Improving a designed minibinder against pyridoxamine 5'-phosphate oxidase

The target, pyridoxamine 5'-phosphate oxidase from Actinomycetes, has this sequence: MSDTASPTPQPSTTNEPASLAGRTRRLLERARYLNLATVSATGLPWVATLEYAWFRDPLRLVYGSTTGARHSRDIAFRDRVSGSLFLGGGDNGTEISAIDGAQFTGRCSEIPPGELDRYHEAFYESVFPDEEQRAEWMLPRSSLRAPAEHRLYLIEVERWWLIDTRTWQQDRVDRRVELPLDTRLPC

The starting design is a 67-residue minibinder: MFLFRDQKNEQVLFLVRQALEENGRDPSDEEIDEIIRQLEEFVGAPFTDANIEHFRKRIRREAKKLR

Backbone model:
Amino acid sequence: MSDTASPTPQPSTTNEPASLAGRTRRLLERARYLNLATVSATGLPWVATLEYAWFRDPLRLVYGSTTGARHSRDIAFRDRVSGSLFLGGGDNGTEISAIDGAQFTGRCSEIPPGELDRYHEAFYESVFPDEEQRAEWMLPRSSLRAPAEHRLYLIEVERWWLIDTRTWQQDRVDRRVELPLDTRLPC
Amino acid sequence: MFLFRDQKNEQVLFLVRQALEENGRDPSDEEIDEIIRQLEEFVGAPFTDANIEHFRKRIRREAKKLR
């Protein structure tokens, strides 16, 4: 069947790698927060909600926190993490078609001082897109290393899943579909 | 929990509003400096001179709006 006026994008329910990559790009671009799951030295789970920036090729997430935070202490012992992002349809839920969600696994570590230049500017541009607010709140790199308590943290994403909305409409079973991370995210 | 962008922005408005209610006039330079010190405590990190100058401009602007 030919399109008569414009290229019609595939519905978000397709499971082709390019469609999953497009959903992932939109999710990362629009979600303001991720949830990060960590595990204590004694095996207890913990969850933190964090503002983040994201980087591609490979997919990485960056957030700021303090070394004393529970999730920071957890990853200092065990760097294995999981997490989630979601879009809930706007502030009051009026954009139902925008609802989407992802889960991921990976490794999380403190960004050492010698690596801060790779992430610092882009991180602050992401979490403070307004230039005036960014100028007010941006900490210099010298404040993101010892002896200060604040750091940037890197999540190296290993696996990524999206909600499988295609089959849910058929059998109402909650499933996930994995995005192969060698799939390039669209610009 | 780590401080979010919206919490940071709301804290600025809260401190400016509190200063206006307490004094009934635009904040003096000394009162602005105190607001900035409280923002440093709120964040848990010292501000650079550049951060401070941007906050001074922001605080004066917000005070005029809220007055």
């Amino acid at each position: 069947m030919s399109d008569t006026a414009s290229p019609t994008p595939q519905p978000s329910t397709t499971n082709e790698p390019a469609s999953l990559a497009g959903r992932t790009r939109r999710l990362l671009e629009r979600a303001r927060y991720l949830n990060l799951a960590t595990v204590s030295a004694t095996g207890l789970p913990w969850v933190a909600t964090l503002e983040y920036a994201w980087f591609r090729d490979p997919l990485r997430l960056v957030y700021g926190s303090t070394t004393g935070a529970r999730h920071s202490r957890d990853i200092a012992f065990r760097d294995r993490v999981s997490g989630s992002l979601f879009l809930g349809g706007g502030d009051n839920g009026t954009e139902i078609s925008a609802i989407d969600g992802a889960q991921f696994t990976g490794r999380c570590s403190e960004i050492p001082p010698g690596e801060l230049d790779r992430y610092h500017e882009a991180f602050y541009e992401s979490v403070f897109p307004d230039e005036e607010q960014r100028a007010e709140w941006m900490l210099p790199r010298s404040s993101l290393r010892a002896p200060a308590e604040h750091r940037l943290y890197l999540i190296e994403v290993e696996r990524w899943w999206l909600i499988d909305t295609r089959t849910w409409q058929q059998d109402r079973v909650d499933r996930r579909v994995e995005l192969p991370l060698d799939t390039r995210l669209p610009c | 929990m780590f401080l979010f962008r919206d919490q940071k922005n709301e804290q600025v408005l809260f401190l400016v509003r509190q200063a206006l209610e307490e004094n009934g006039r635009d904040p003096s330079d000394e009162e602005i400096d105190e607001i900035i010190r409280q923002l440093e405590e709120f964040v848990g990190a010292p501000f650079t001179d550049a951060n401070i100058e941007h906050f001074r401009k922001r605080i004066r602007r917000e005070a005029k709006k809220l007055r």

All structures and binding outcomes described here are computational estimates, and none has been measured in the laboratory.

The site has two neighbouring parts. One includes the target's strand residues Y33, T49, E51, G64 and S65, along with R32, and receives the binder's N-terminal loop and the start of its first helix. The other runs through helix and loop from target V127 to P140, presenting the acidic E132 and E136 and the hydrophobic W137 and L139. All three binder helices reach this stretch. Each variant is made from the best design so far and compared with it.

The first variant, R5K, is predicted to be tolerated, with essentially no change. At the start of helix 1, binder R5 hydrogen bonds to target E51 through its own backbone and to the backbone of V127, and rests against V127 and F128, despite the like charge of target R32 nearby. Lysine keeps the hydrogen bonds and the F128 contact, losing only the packing with V127. A long, positive side chain of either kind seems to serve, and R5 stays.

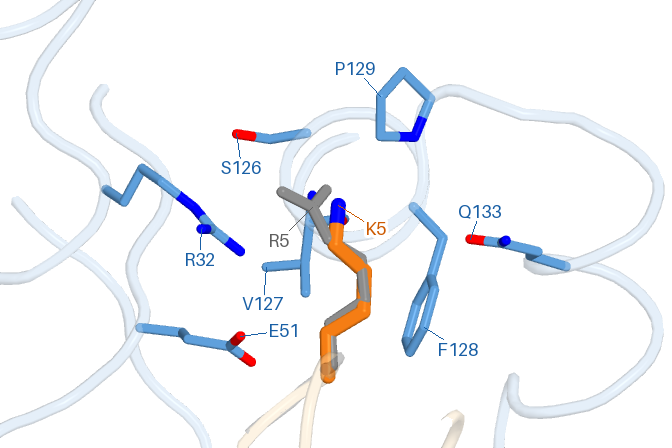
R5K near target R32, E51, V127 and F128, with the old side chain in gray, the new one in orange and target residues in blue. Here and below, any dashes link polar atoms that lie close in one sampled model; the discussion ignores those that don't recur across predictions.

With F55L, in helix 3, predicted affinity is much higher. Phenylalanine lies against target E136 and W137, and so does leucine, so the contacts alone do not explain the gain. One possibility is that a smaller, branched side chain fits more comfortably beside the tryptophan while remaining hydrophobic. L55 is carried forward.

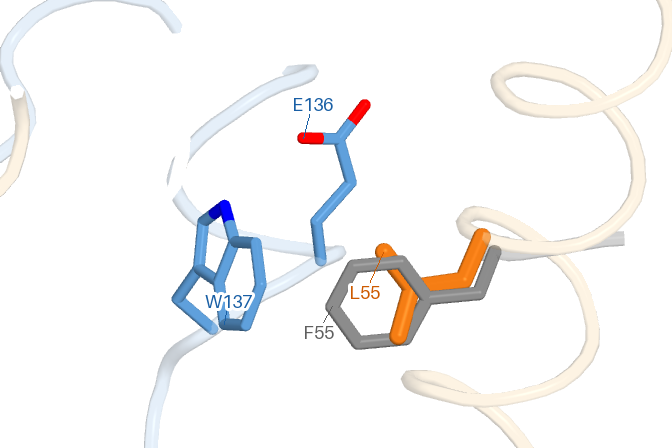
F55L beside target E136 and W137.

L55A, at the same position, is predicted to be very damaging. The leucine's contacts with target E136 and W137 give way to a complex that cannot be modelled reliably. Alanine probably leaves too much space empty. Together, the three residues tried here suggest a preferred size, with leucine between too much and too little.

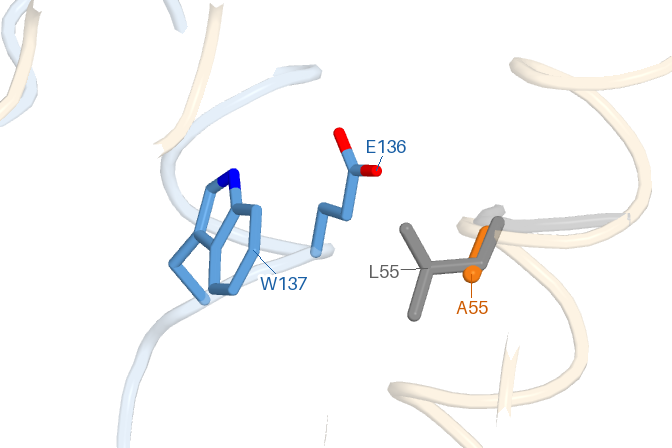
L55A with target E136 and W137.

The modelled interface deteriorates sharply with R58W. Binder R58, about a turn further along helix 3, lies against target E136 and forms a salt bridge with it. Tryptophan offers a broad surface but no charge to pair with the carboxylate, and the variant has no dependable placement on the target.

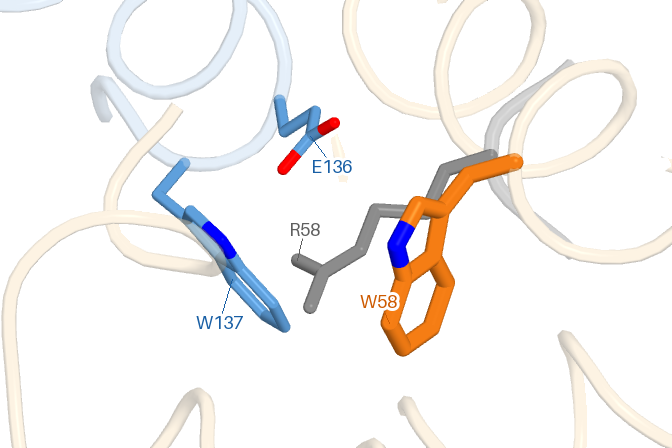
R58W laid onto the earlier design's pose, near target E136 and W137.

R58Q is likewise predicted to destabilize the complex severely, leaving the binding mode uncertain. Glutamine is polar and flexible, but it is neutral and shorter than arginine. Since both a bulky and a polar substitute fare badly, the salt bridge to target E136 is the likely requirement, and R58 is retained.

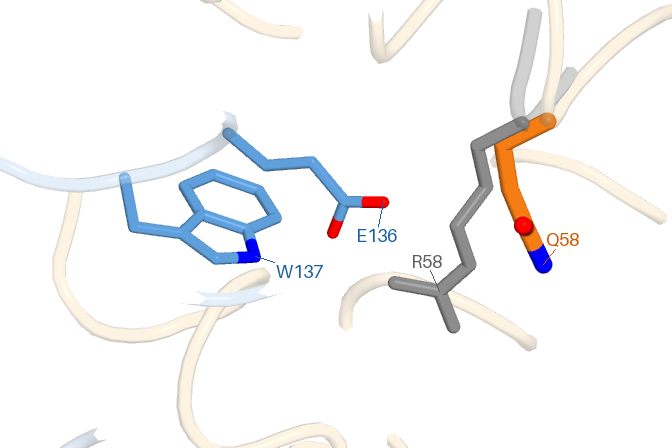
R58Q superimposed on the earlier design's pose, with target E136 and W137.

For G44L, predicted affinity is much lower. Binder G44 sits in the loop after helix 2 and only grazes target H150, which might look like room for a larger residue. Yet the leucine variant finds no convincing fit. Glycine allows backbone angles that other residues resist, and this turn may need them, or may simply lack space for a side chain.

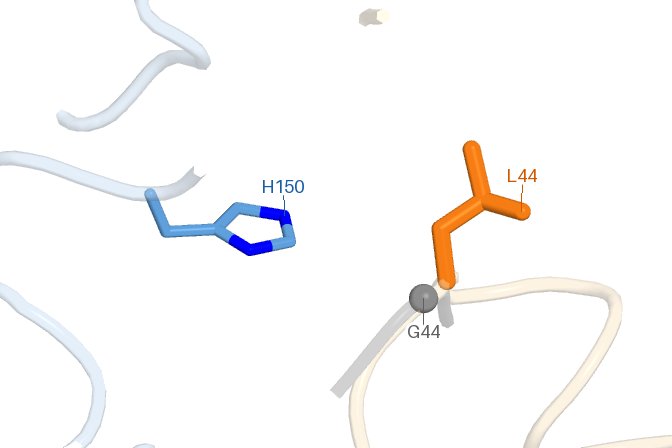
G44L next to target H150.

R5F is predicted to be highly damaging. In the best design so far, binder R5 forms a salt bridge with target E51 in addition to its hydrogen bonds and its contact with F128. Phenylalanine can supply neither charge nor side-chain hydrogen bonds, and no trustworthy complex emerges. The tolerance of lysine supports the inference that this position needs a flexible, positive residue.

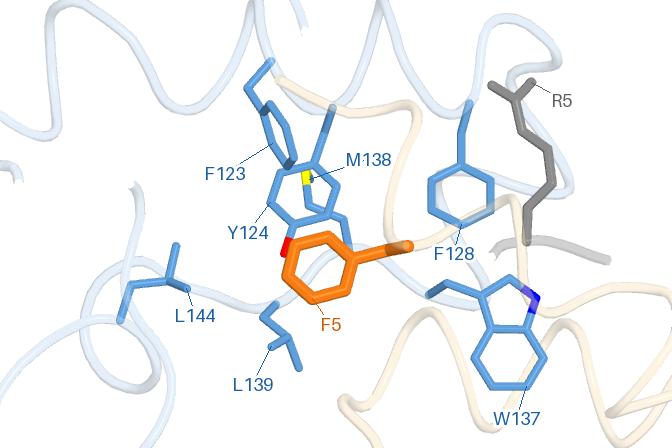
R5F laid onto the earlier design's pose, among target residues including F123, Y124, F128 and W137.

With F4S, in the N-terminal loop, the modelled interface improves. Phenylalanine touches target Y33, T49, L50 and E51. Serine keeps only Y33 and E51 as neighbours but adds a hydrogen bond to Y33. Elsewhere, binder D6 gains a hydrogen bond to Y33, F2 reaches target F123, and R61 forms a salt bridge with target E136. A small polar residue may let the loop settle better on this largely polar surface. S4 joins L55 in the design.

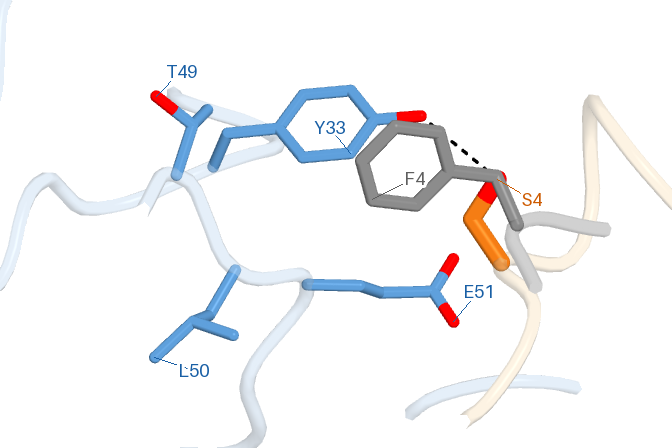
F4S against target Y33, T49, L50 and E51.

R25N is predicted to destabilize the complex greatly. Binder R25 lies in the loop between helices 1 and 2 and has no persistent contact with the target, yet with asparagine the binder cannot be placed reliably. The contacts offer no explanation, though an effect on the binder's own fold is possible.

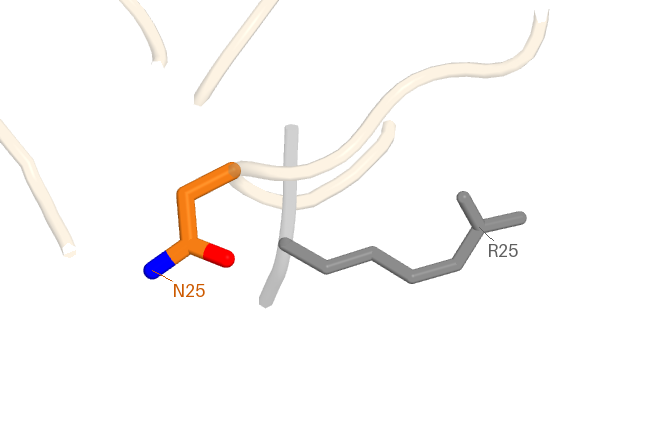
R25N laid onto the earlier design's pose, with no target residue close enough to be drawn.

Predicted affinity is far lower with K8F. In helix 1, binder K8 rests against target W137, an arrangement that suits lysine's flexible hydrocarbon stem. Phenylalanine might seem a natural partner for tryptophan, but the variant yields no credible binding mode. The rigid ring may crowd this spot, or the positive charge may matter.

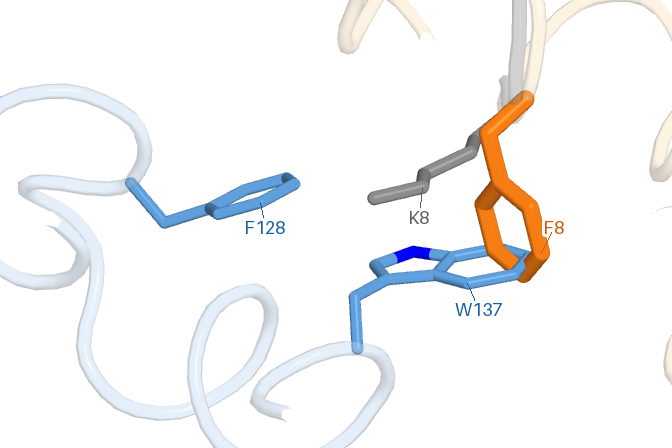
K8F superimposed on the earlier design's pose, near target F128 and W137.

A50E, in helix 3, is predicted to be advantageous. Alanine and glutamate both merely brush target A135, and the contacts that change are far away. Binder M1 now lies against target Y33, and both M1 and F2 form backbone hydrogen bonds with the backbone of T49, while F2 leaves G64, F123 and H150. This strand-like pairing may account for the gain, although how glutamate brings it about is unclear. E50 is kept alongside S4 and L55.

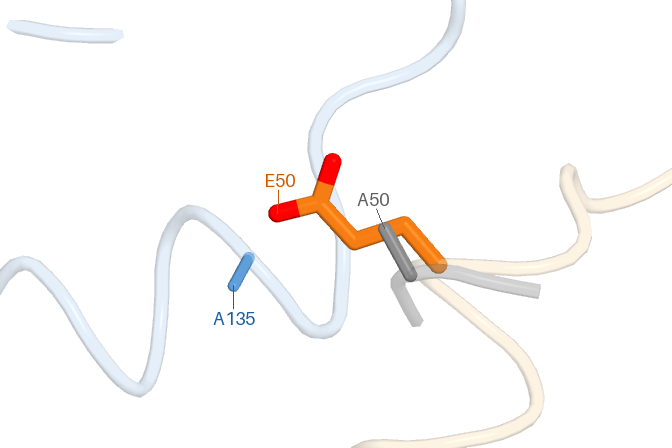
A50E close to target A135.

With M1F, the modelled interface deteriorates greatly. Binder M1 lies against target Y33 and T49 and pairs with the backbone of T49. The phenylalanine has no lasting target contact, and the binder adopts a different pose. Methionine's flexibility may allow a fit that a rigid ring cannot reproduce.

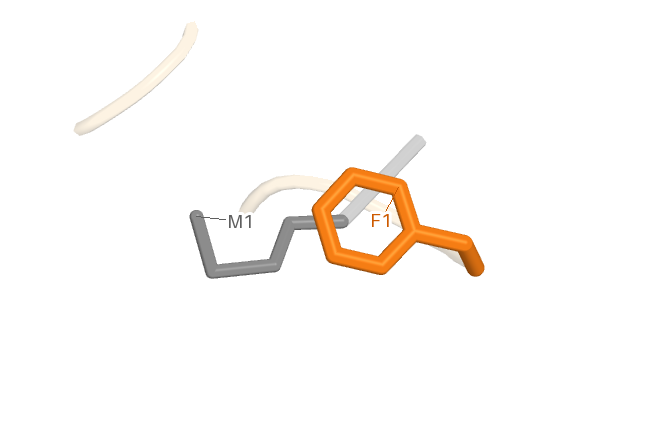
M1F with the old binder laid onto the new pose, where no target residue is near enough to be drawn.

F47V is predicted to be severely damaging. From the loop before helix 3, binder F47 covers target W137 and L139. Valine is also hydrophobic, but probably too short to span the two, and the position of the variant on the target becomes uncertain.

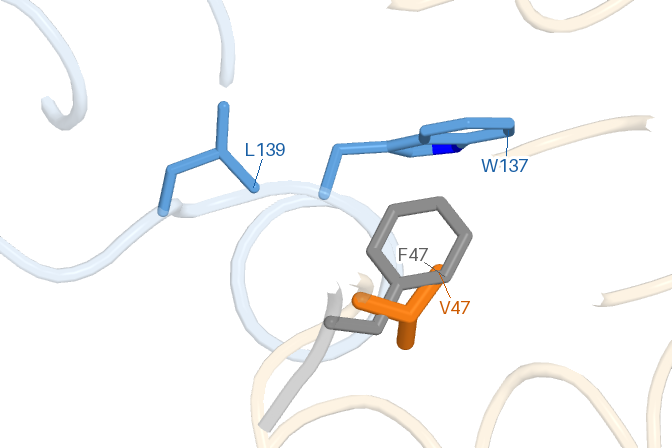
F47V laid onto the earlier design's pose, beside target W137 and L139.

F2Y leaves predicted affinity about the same. Binder F2 pairs with the backbone of target T49 and sets its ring against S65, T66, A69 and H71. Tyrosine preserves this arrangement, except that a hydrogen bond to T66 replaces the packing there. The new bond may only repay the cost of taking a hydroxyl out of water. F2 stays.

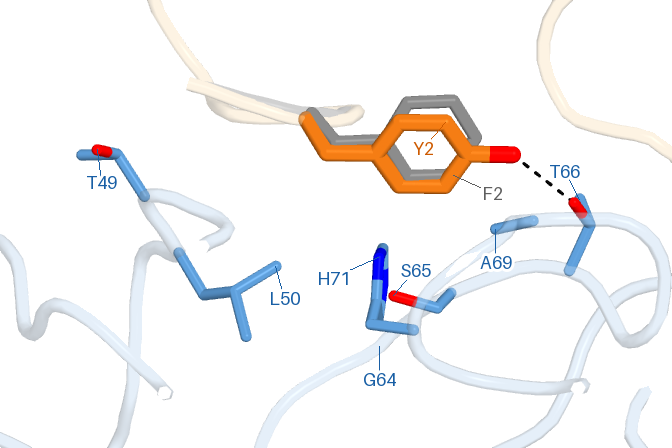
F2Y among target T49, S65, T66, A69 and H71.

With F2L, predicted affinity is lower. Leucine makes only glancing contact with target T49 and G64, losing the backbone pairing and the contacts with S65, T66, A69 and H71. Since tyrosine is tolerated, the reach and flat face of an aromatic ring appear to hold this loop in place.

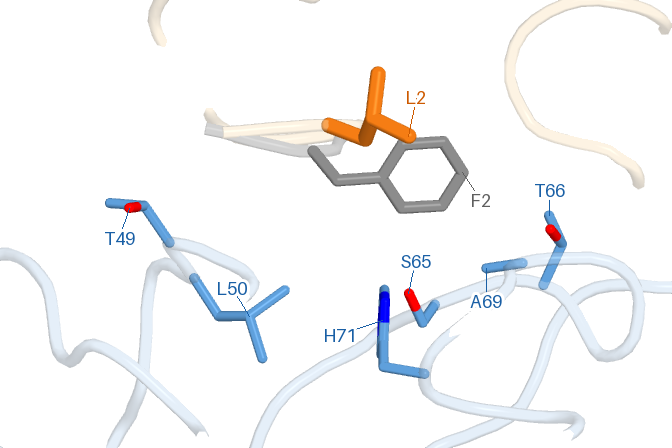
F2L near target T49, S65, T66, A69 and H71.

L39K is predicted to destabilize the complex strongly. Binder L39, in helix 2, lies against target W137, and the lysine variant gives no reliable model of the complex. Although lysine sits beside the same tryptophan at position 8, here it probably forces a charge into a sheltered hydrophobic cluster.

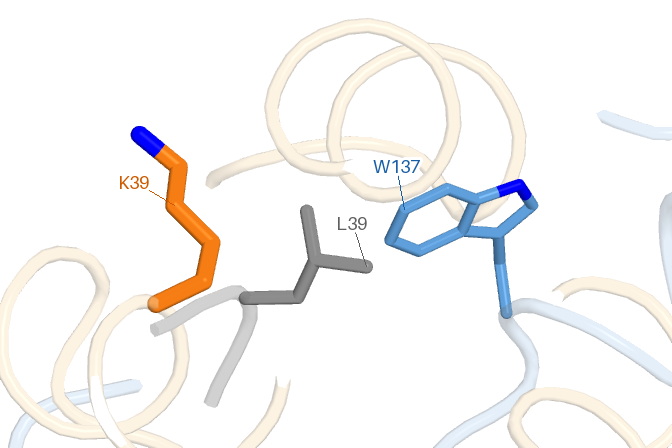
L39K superimposed on the earlier design's pose, next to target W137.

The best design overall is F4S/A50E/F55L, with a confidently modelled interface and a predicted affinity much higher than that of the starting design. Its sequence is: MFLSRDQKNEQVLFLVRQALEENGRDPSDEEIDEIIRQLEEFVGAPFTDENIEHLRKRIRREAKKLR

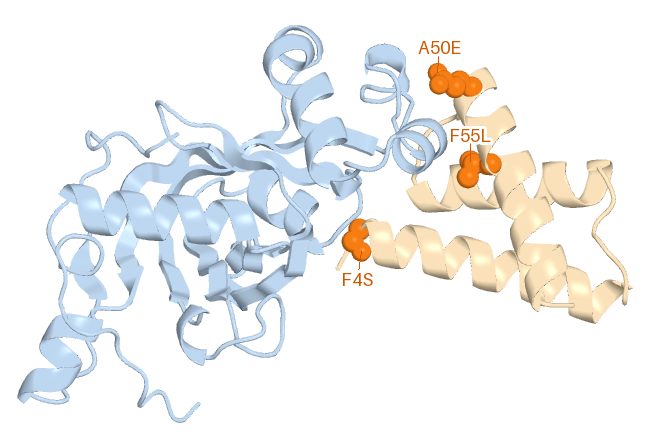
The final complex, with the target in pale blue, the binder in pale orange and the side chains that differ from the start as orange spheres.

The predictions favor a binder that surrounds target W137 with closely fitted side chains: leucine at binder positions 39 and 55, phenylalanine at 47 and lysine at 8, with V12 and V43 also in contact. They favor arginine at 58 to pair with target E136, and arginine or lysine at 5 near E51. Along the target's strands, the preferred N-terminus pairs with the backbone of T49 and carries methionine at 1, an aromatic ring at 2 and a small polar serine at 4. Glycine at 44, arginine at 25 and glutamate at 50 are also favored, for reasons that are less clear. The predictions argue against removing the positive charge at 5 or 58, shrinking the side chain at 2 or 47, going as small as alanine at 55, placing a charge at 39, or adding bulk at 1, 8 or 44.